Biochemist: The target is a bacterial DUF4440 domain-containing protein: MVSGRLDINAERARLLQRDAEWALAASEGRDLERILSFWTDDAVVLPPALPAIVGKAALRKYVESSLQIPGFRITWSSHEAVFSPDGQFAYLLGNNVVTMNGPDGVPVTAKGRAVTVWRRGADGEWRCAVDIWNAEPSA

The starting design is a 64-residue minibinder: SRRRRELQRELRLVARKFGPTAAFDALQSYYFLKIIRDNDGDDDDEAEDAAADIMISFLRRLLQ

This is the structural model for those sequences.
């Protein structure tokens, strides 16, 4: 078998596009299965102030519950991607914004900073294996 | 409602004492408590009141 050569510049573009597509799907909040499809089956997700969420069954409940919160919206963008030497893993650095309504119906917003760790699957598709974020420091 | 007003008051005090992130996290916890009860078949008003009572009690202890 001839070993294939991975074009890291092409994979960077693909990964950043995947992340932007995920952010759009999540911000629309309409297609649960598509939102979930961006994680690996064994993904570990570490939101602020919550226990770790492991695997797609737990992630489904978490996403479903989040989408039920009045005024819930999430957006994000990634500004840096760093690849392993063999191009099979990458981490992205980014920022997110989460909004939900307070009890008075007025939106409140939290800004966060995120690291996502992505794995290139055997099918050539990038999926997020680890997803962690915390609050931006505030003045 | 009265419970919503009480909860909002406690969340504002938490934000003042511990910062806006703590208040945001507490609000999220309130919603998850409510949603769990909604999923268990409670009507929406019952779920809201129960989740609010739990969260208000917790926040008042935290603020002492």
């Amino acid at each position: 078998m001839v070993s294939g050569r991975l074009d890291i510049n092409a994979e960077r573009a693909r990964l950043l596009q995947r992340d932007a597509e995920w952010a759009l799907a999540a911000s629309e909040g309409r297609d649960l299965e598509r939102i979930l499809s961006f994680w690996t089956d064994d993904a570990v997700v570490l939101p602020p102030a919550l226990p770790a969420i492991v695997g797609k069954a737990a992630l489904r409940k978490y996403v479903e519950s989040s989408l039920q919160i009045p005024g819930f919206r999430i957006t994000w963008s990634s500004h840096e991607a760093v690849f392993s030497p063999d191009g099979q893993f990458a981490y992205l650095l980014g920022n997110n914004v989460v909004t939900m309504n307070g009890p008075d119906g007025v939106p409140v917003t939290a800004k966060g900073r995120a690291v996502t760790v992505w794995r290139r699957g055997a099918d050539g598709e990038w999926r997020c294996a680890v997803d962690i974020w915390n609050a931006e420091p505030s003045a | 409602s009265r419970r919503r007003r009480e909860l909002q008051r406690e969340l504002r005090l938490v934000a003042r004492k511990f910062g806006p992130t703590a208040a945001f996290d507490a609000l999220q916890s309130y919603y998850f408590l409510k949603i769990i009860r909604d999923n268990d078949g409670d009507d929406d008003d019952e779920a809201e009141d129960a989740a609010a009572d739990i969260m208000i009690s917790f926040l008042r202890r935290l603020l002492q």

Where do they meet?

Structural biologist: The structures and the effects of mutations are all computed predictions, with nothing measured. The binder's second helix lays Phe24 and Leu27 on the target's strands around Met100, while Tyr31, Phe32 and Ile35 reach the target region around Ser65 and Ile69. Its first helix covers the target loop carrying Pro103 and Asp104. Each design is compared with the best so far, the parent.

Biochemist: What does p.Arg12His/p.Asp25Thr/p.Gln28Asp do to the binder?

Structural biologist: The predicted effect is strongly negative. In the parent, Arg12 forms a salt bridge with target Asp104, while Asp25 and Gln28 touch target Ala49 and Met100, respectively. The variant cannot be placed reliably. Losing the bridge and putting a charge beside methionine could both hurt.

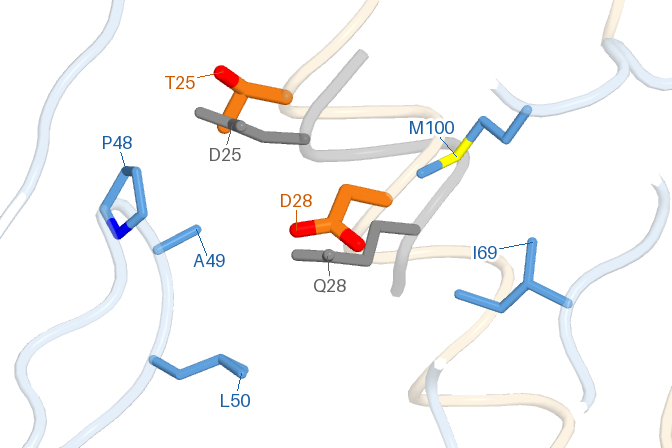
Binder p.Gln28Asp/p.Asp25Thr near target Ala49 and Met100, with old side chains gray, new ones orange and target residues blue. The close-ups each come from a single predicted structure, whose polar contacts are dashed; the description keeps to bonds found in a majority of the models.

Biochemist: And p.Asp25Val/p.Leu27Ile/p.Phe32Ser?

Structural biologist: It has a large negative predicted effect. Binder Val25 keeps target Ala49, and Ile27 trades target Pro103 for Val108. Phe32 lies against target Leu50, Tyr62, Ser65 and Ile69, but serine finds no lasting contact, probably leaving that largely hydrophobic patch uncovered.

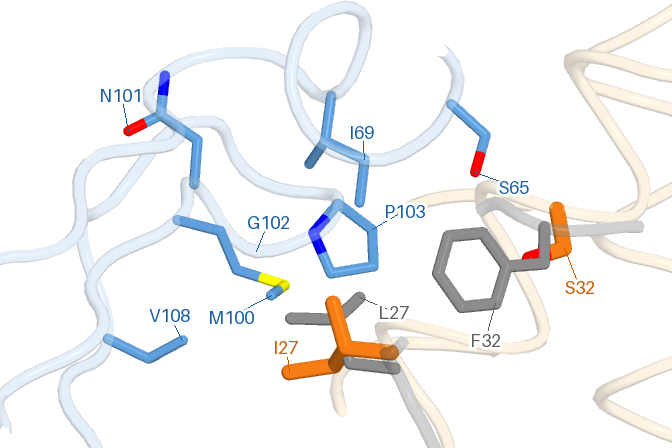
Binder p.Leu27Ile/p.Phe32Ser with target Ser65, Ile69, Met100 and Val108.

Biochemist: How about p.Asp25Ile/p.Leu27Ile/p.Ile35Asp?

Structural biologist: The prediction is negative. Binder Ile25 retains target Ala49, and Ile27 adds target Val108. Asp35 hydrogen-bonds to target Ser65, replacing isoleucine's packing against Ser65 and Gln68, and binder Phe32 loses target Ile69. The polar bond may not repay the lost packing.

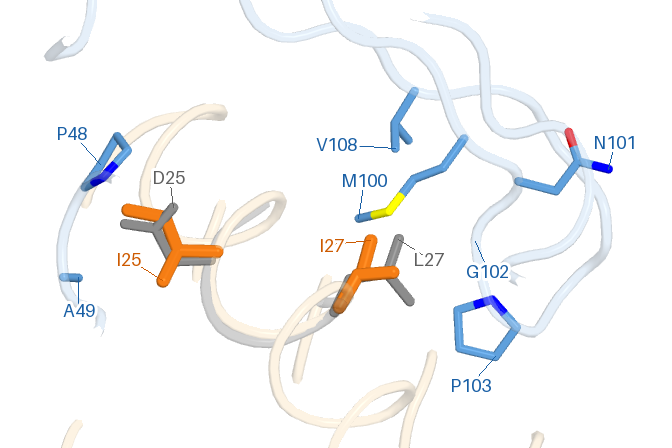
Binder p.Leu27Ile/p.Asp25Ile with target Ala49, Met100, Pro103 and Val108.

Biochemist: What comes of p.Leu11Ile/p.Pro20Thr/p.Thr21Trp?

Structural biologist: A strongly negative predicted effect. Binder Ile11 still meets target Pro103, and position 20 stays marginal. Where Thr21 touches target Ala135, tryptophan also reaches Pro48, Trp133 and the stretch from Ala110 to Gly112. Binder Phe24 loses target Thr109, so the bulk may disturb its neighbor, but the contacts give no clear explanation.

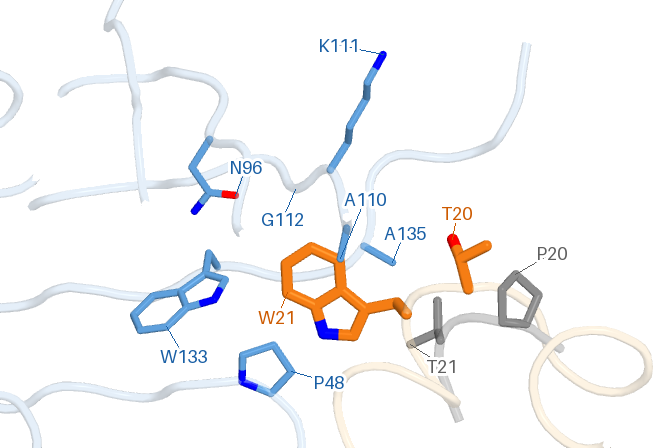
Binder p.Thr21Trp/p.Pro20Thr with target Pro48, Ala110, Trp133 and Ala135.

Biochemist: What about p.Asp25Leu/p.Leu27Ile/p.Ile35Val?

Structural biologist: The effect is predicted to be very negative. The binder shifts: Leu25 keeps target Ala49, but Val35 exchanges target Gln68 for Lys61, and binder positions 7, 8 and 27 all let go of target Pro103. Even conservative hydrophobic swaps may change how the helices sit.

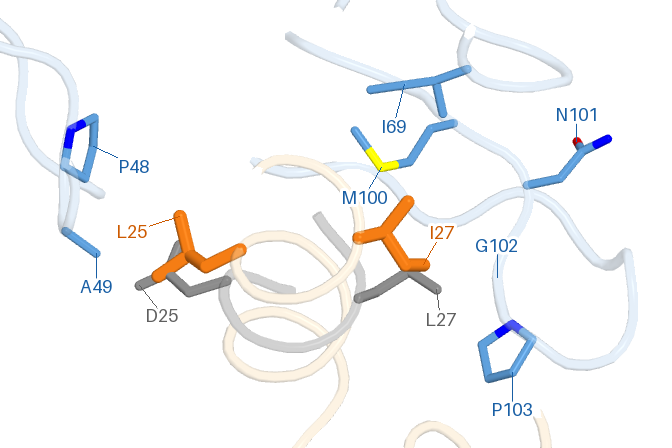
Binder p.Leu27Ile/p.Asp25Leu with target Ala49, Met100 and Pro103.

Biochemist: And p.Pro20Thr/p.Asp25Leu/p.Leu27Thr?

Structural biologist: Its predicted effect is negative. Binder Thr20 has no stable partner, and position 25 moves from target Ala49 to Pro48. Thr27 keeps target Met100 but drops Gly102 and Pro103, suggesting that threonine is too short to span strand and loop as leucine does.

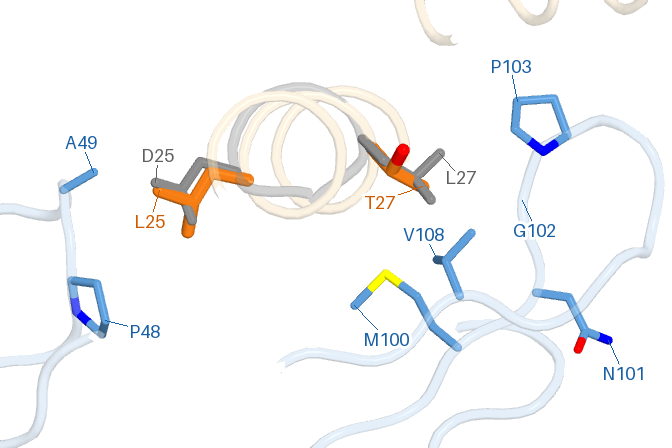
Binder p.Leu27Thr/p.Asp25Leu with target Pro48, Met100, Gly102 and Pro103.

Biochemist: How does p.Arg12Glu/p.Phe24Ser/p.Leu27Glu fare?

Structural biologist: The predicted effect is severely negative, with no trustworthy arrangement of the complex. The parent's Phe24 covers target Val98, Met100, Val108, Thr109 and Ala110, a surface serine could hardly fill. Binder Glu12 might also repel target Asp104, and Glu27 brings charge to a nonpolar spot.

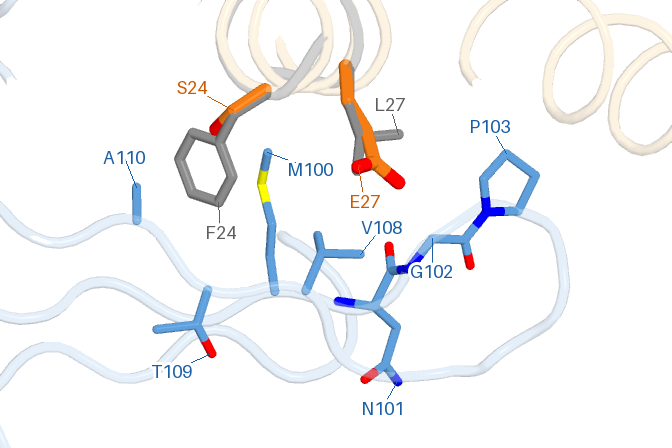
Binder p.Phe24Ser/p.Leu27Glu, overlaid on the parent's pose, with target Met100, Pro103 and Val108.

Biochemist: What happens with p.Leu11Lys/p.Leu27Ile/p.Tyr31Ser?

Structural biologist: That is strongly negative in the prediction, and the binder's position is uncertain. The parent's Tyr31 rests on target Ile69, Pro70 and Met100 and hydrogen-bonds to the backbone of Asn101. Serine probably cannot reach that far, and lysine may suit target Pro103 less than binder Leu11 does.

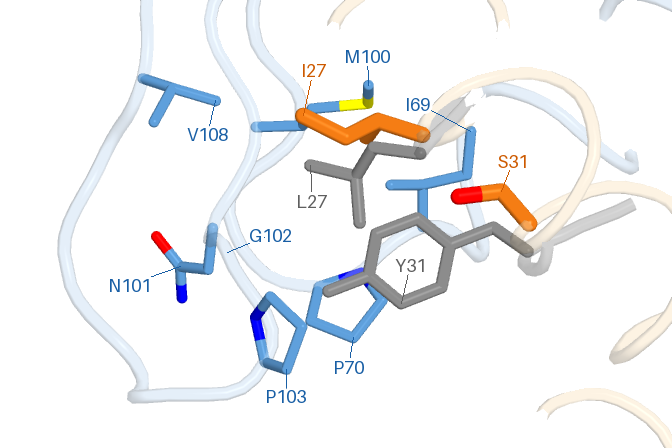
Binder p.Tyr31Ser/p.Leu27Ile, overlaid on the parent's pose, with target Ile69, Pro70, Met100 and Asn101.

Biochemist: And p.Gln8Leu/p.Phe18His/p.Asp25Asn?

Structural biologist: The predicted effect is positive, and this becomes the parent. In the first helix, Leu8 touches target Pro103 and Asp104 as glutamine does, while position 18 remains off the interface. Asn25 keeps target Ala49, though binder Leu27 loses target Gly102. Leucine may suit the proline ring better, and a neutral amide may be easier to bury than aspartate, but their contributions cannot be separated.

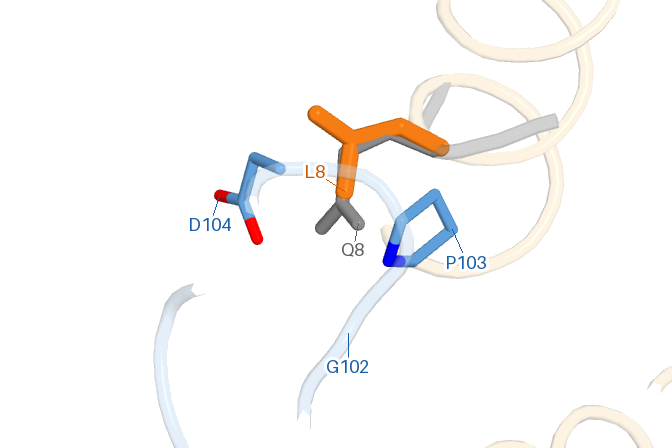
Binder p.Gln8Leu with target Gly102, Pro103 and Asp104.

Biochemist: What does p.Phe24Tyr/p.Asn25Ile/p.Tyr31Phe do to that parent?

Structural biologist: Its predicted effect is large and negative, and no dependable pose emerges. Binder position 24 gains a hydroxyl at a hydrophobic patch, position 25 loses its amide, and position 31 loses the hydroxyl that presumably bonds to target Asn101. The aromatic residues may not be interchangeable.

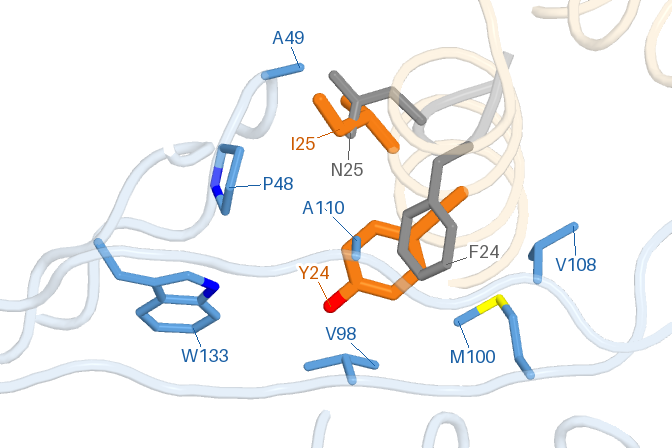
Binder p.Phe24Tyr/p.Asn25Ile with target Ala49, Val98, Met100 and Val108.

Biochemist: How about p.Arg12Lys/p.Leu13Lys/p.Phe32Leu?

Structural biologist: Here the prediction is negative. Binder Lys12 keeps the charge but loses the salt bridge to target Asp104, perhaps lacking arginine's reach. Leu32 holds target Leu50 and Ser65 but gives up the ring's contacts with Tyr62 and Ile69. Binder position 13 has no regular partner either way.

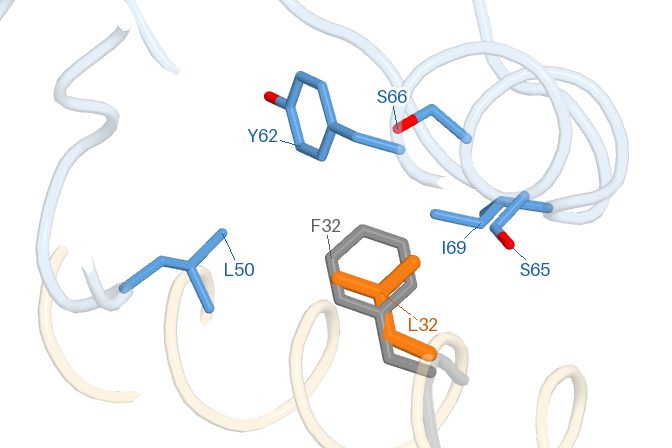
Binder p.Phe32Leu with target Leu50, Tyr62, Ser65 and Ile69.

Biochemist: And p.Leu8Tyr/p.Leu11Phe/p.Phe24Ile?

Structural biologist: A sharply negative effect is predicted, with the placement too uncertain to read contacts. Aromatic rings may crowd target Pro103 where the parent's leucines fit, and branched isoleucine may cover the target's strands less well than flat phenylalanine.

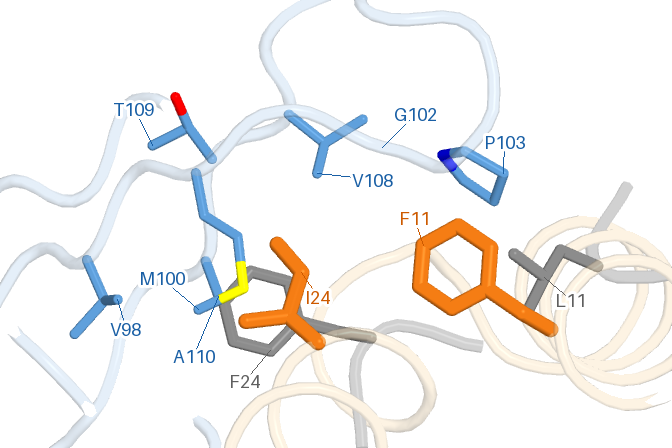
Binder p.Phe24Ile/p.Leu11Phe with target Val98, Met100, Pro103 and Val108.

Biochemist: What comes of p.Phe24Leu/p.Leu27His/p.Asn39Asp?

Structural biologist: The predicted effect is strongly negative. Binder Leu24 keeps phenylalanine's partners, and position 39 goes from grazing target Gln68 to a salt bridge with target Lys61. However, the binder shifts, and its Arg4, Leu7 and position 27 lose target Pro103. The bridge apparently cannot offset the other changes.

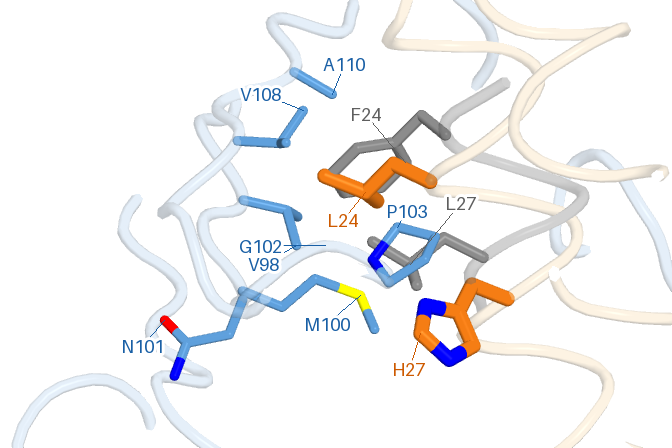
Binder p.Phe24Leu/p.Leu27His with target Val98, Met100, Pro103 and Val108.

Biochemist: What about p.Leu11Met/p.Asn25Ala/p.Leu27Tyr?

Structural biologist: It comes out very negative in the prediction, without a credible docking position. The parent's Leu11 and Leu27 both touch target Pro103, so a flexible methionine and a bulky tyrosine could spoil that shared fit. Binder Ala25 also offers less surface to target Ala49.

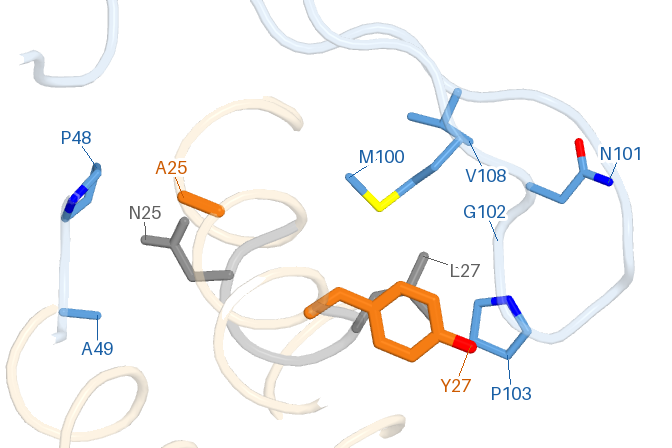
Binder p.Leu27Tyr/p.Asn25Ala with target Ala49, Met100 and Pro103.

Biochemist: And p.Arg4Gln/p.Phe24Leu/p.Asn25Leu?

Structural biologist: Again, a large negative predicted effect. Binder Gln4 retains target Pro103, but Leu8 and Leu27 lose it, and position 25 moves from target Ala49 to Pro48. Leu24 meets the same residues as phenylalanine, although a smaller side chain need not pack against them as fully.

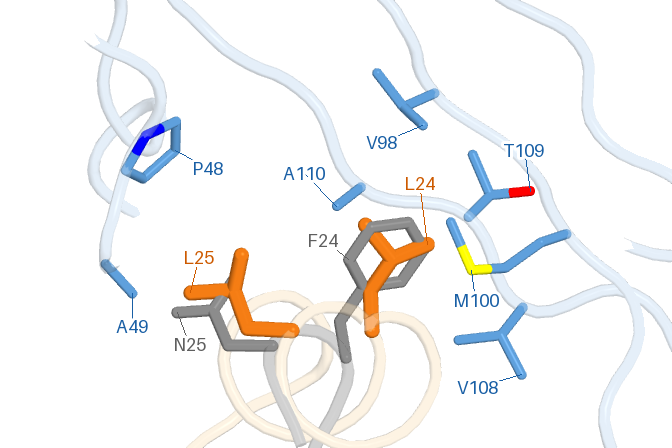
Binder p.Phe24Leu/p.Asn25Leu with target Pro48, Ala49, Met100 and Val108.

Biochemist: How does p.Pro20Gln/p.Asn25Val/p.Gly41Asp fare?

Structural biologist: The predicted effect is negative. Binder position 20 loses a faint touch on target Ser138, Val25 keeps target Ala49, and Asp41 sits in a loop without a steady partner. Binder Arg4 loses target Pro103, while Leu27 regains target Gly102. These contacts explain little; replacing proline and glycine might instead affect the binder's own backbone.

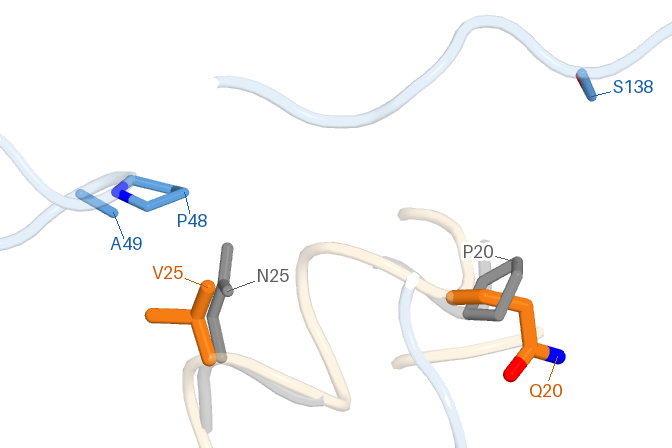
Binder p.Asn25Val/p.Pro20Gln with target Pro48, Ala49 and Ser138.

Biochemist: What happens with p.Phe24Val/p.Phe32Trp/p.Ile35Val?

Structural biologist: The prediction is heavily negative and leaves the pose unresolved. The valines shrink side chains that face the target's strands and its helix at Ser65, while tryptophan enlarges the ring against target Leu50 and Tyr62. Gaps and crowding are both plausible.

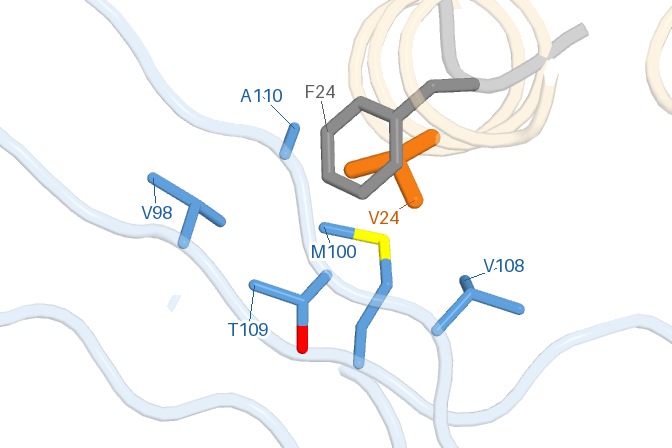
Binder p.Phe24Val with target Val98, Met100, Val108 and Ala110.

Biochemist: And p.Ile36Asp/p.Asp38Arg/p.Leu62Met?

Structural biologist: This has a positive predicted effect, and the mutations are kept. Binder Ile36 makes no persistent target contact, whereas Asp36 forms a salt bridge from the second helix to target Lys61. Binder positions 38, on that helix, and 62, on the third, stay off the interface. The bridge is the likeliest explanation, though no design isolates it.

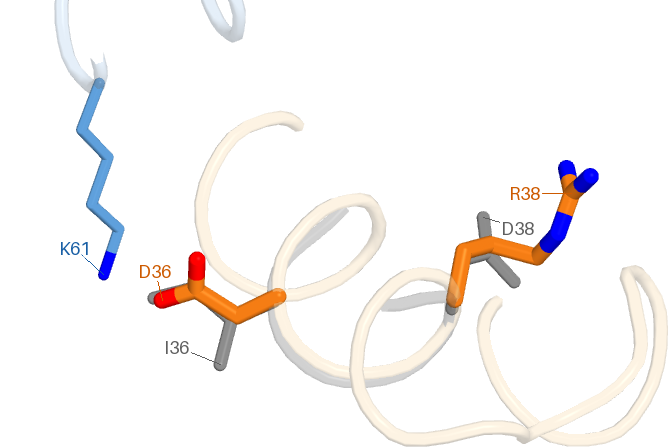
Binder p.Ile36Asp/p.Asp38Arg with target Lys61.

Biochemist: Which design is best overall?

Structural biologist: The predictions favor the one combining p.Gln8Leu/p.Phe18His/p.Asp25Asn with p.Ile36Asp/p.Asp38Arg/p.Leu62Met, whose interface is modelled with confidence: SRRRRELLRELRLVARKHGPTAAFNALQSYYFLKIDRRNDGDDDDEAEDAAADIMISFLRRMLQ

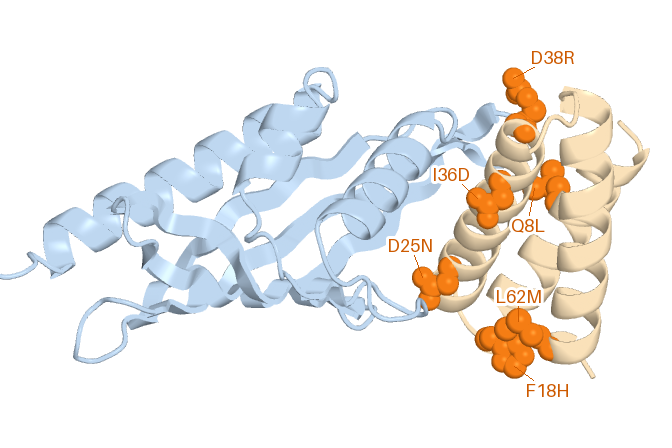
The whole final complex, with the target pale blue, the binder pale orange and side chains that differ from the start as orange spheres.

Biochemist: So what does this target want from a binder?

Structural biologist: Since the mutations come in groups, preferences at single positions are inferences. The predictions favor keeping the second helix's hydrophobic face: Phe24 on the target's strands, Leu27 between target Met100 and Pro103, Tyr31 bonding to the target's Asn101 backbone, and Phe32 and Ile35 around target Ser65. On the first helix, they favor leucines at 7, 8 and 11 around target Pro103, with Arg12 paired to target Asp104. At the edges, they favor neutral, polar Asn25 by target Ala49 and acidic Asp36 by target Lys61.

They disfavor designs that resize the central aromatics, move their hydroxyl, put charge at binder position 27 or 35, or pull away from the target's Pro103 loop. An added contact appears to help only when the existing packing survives.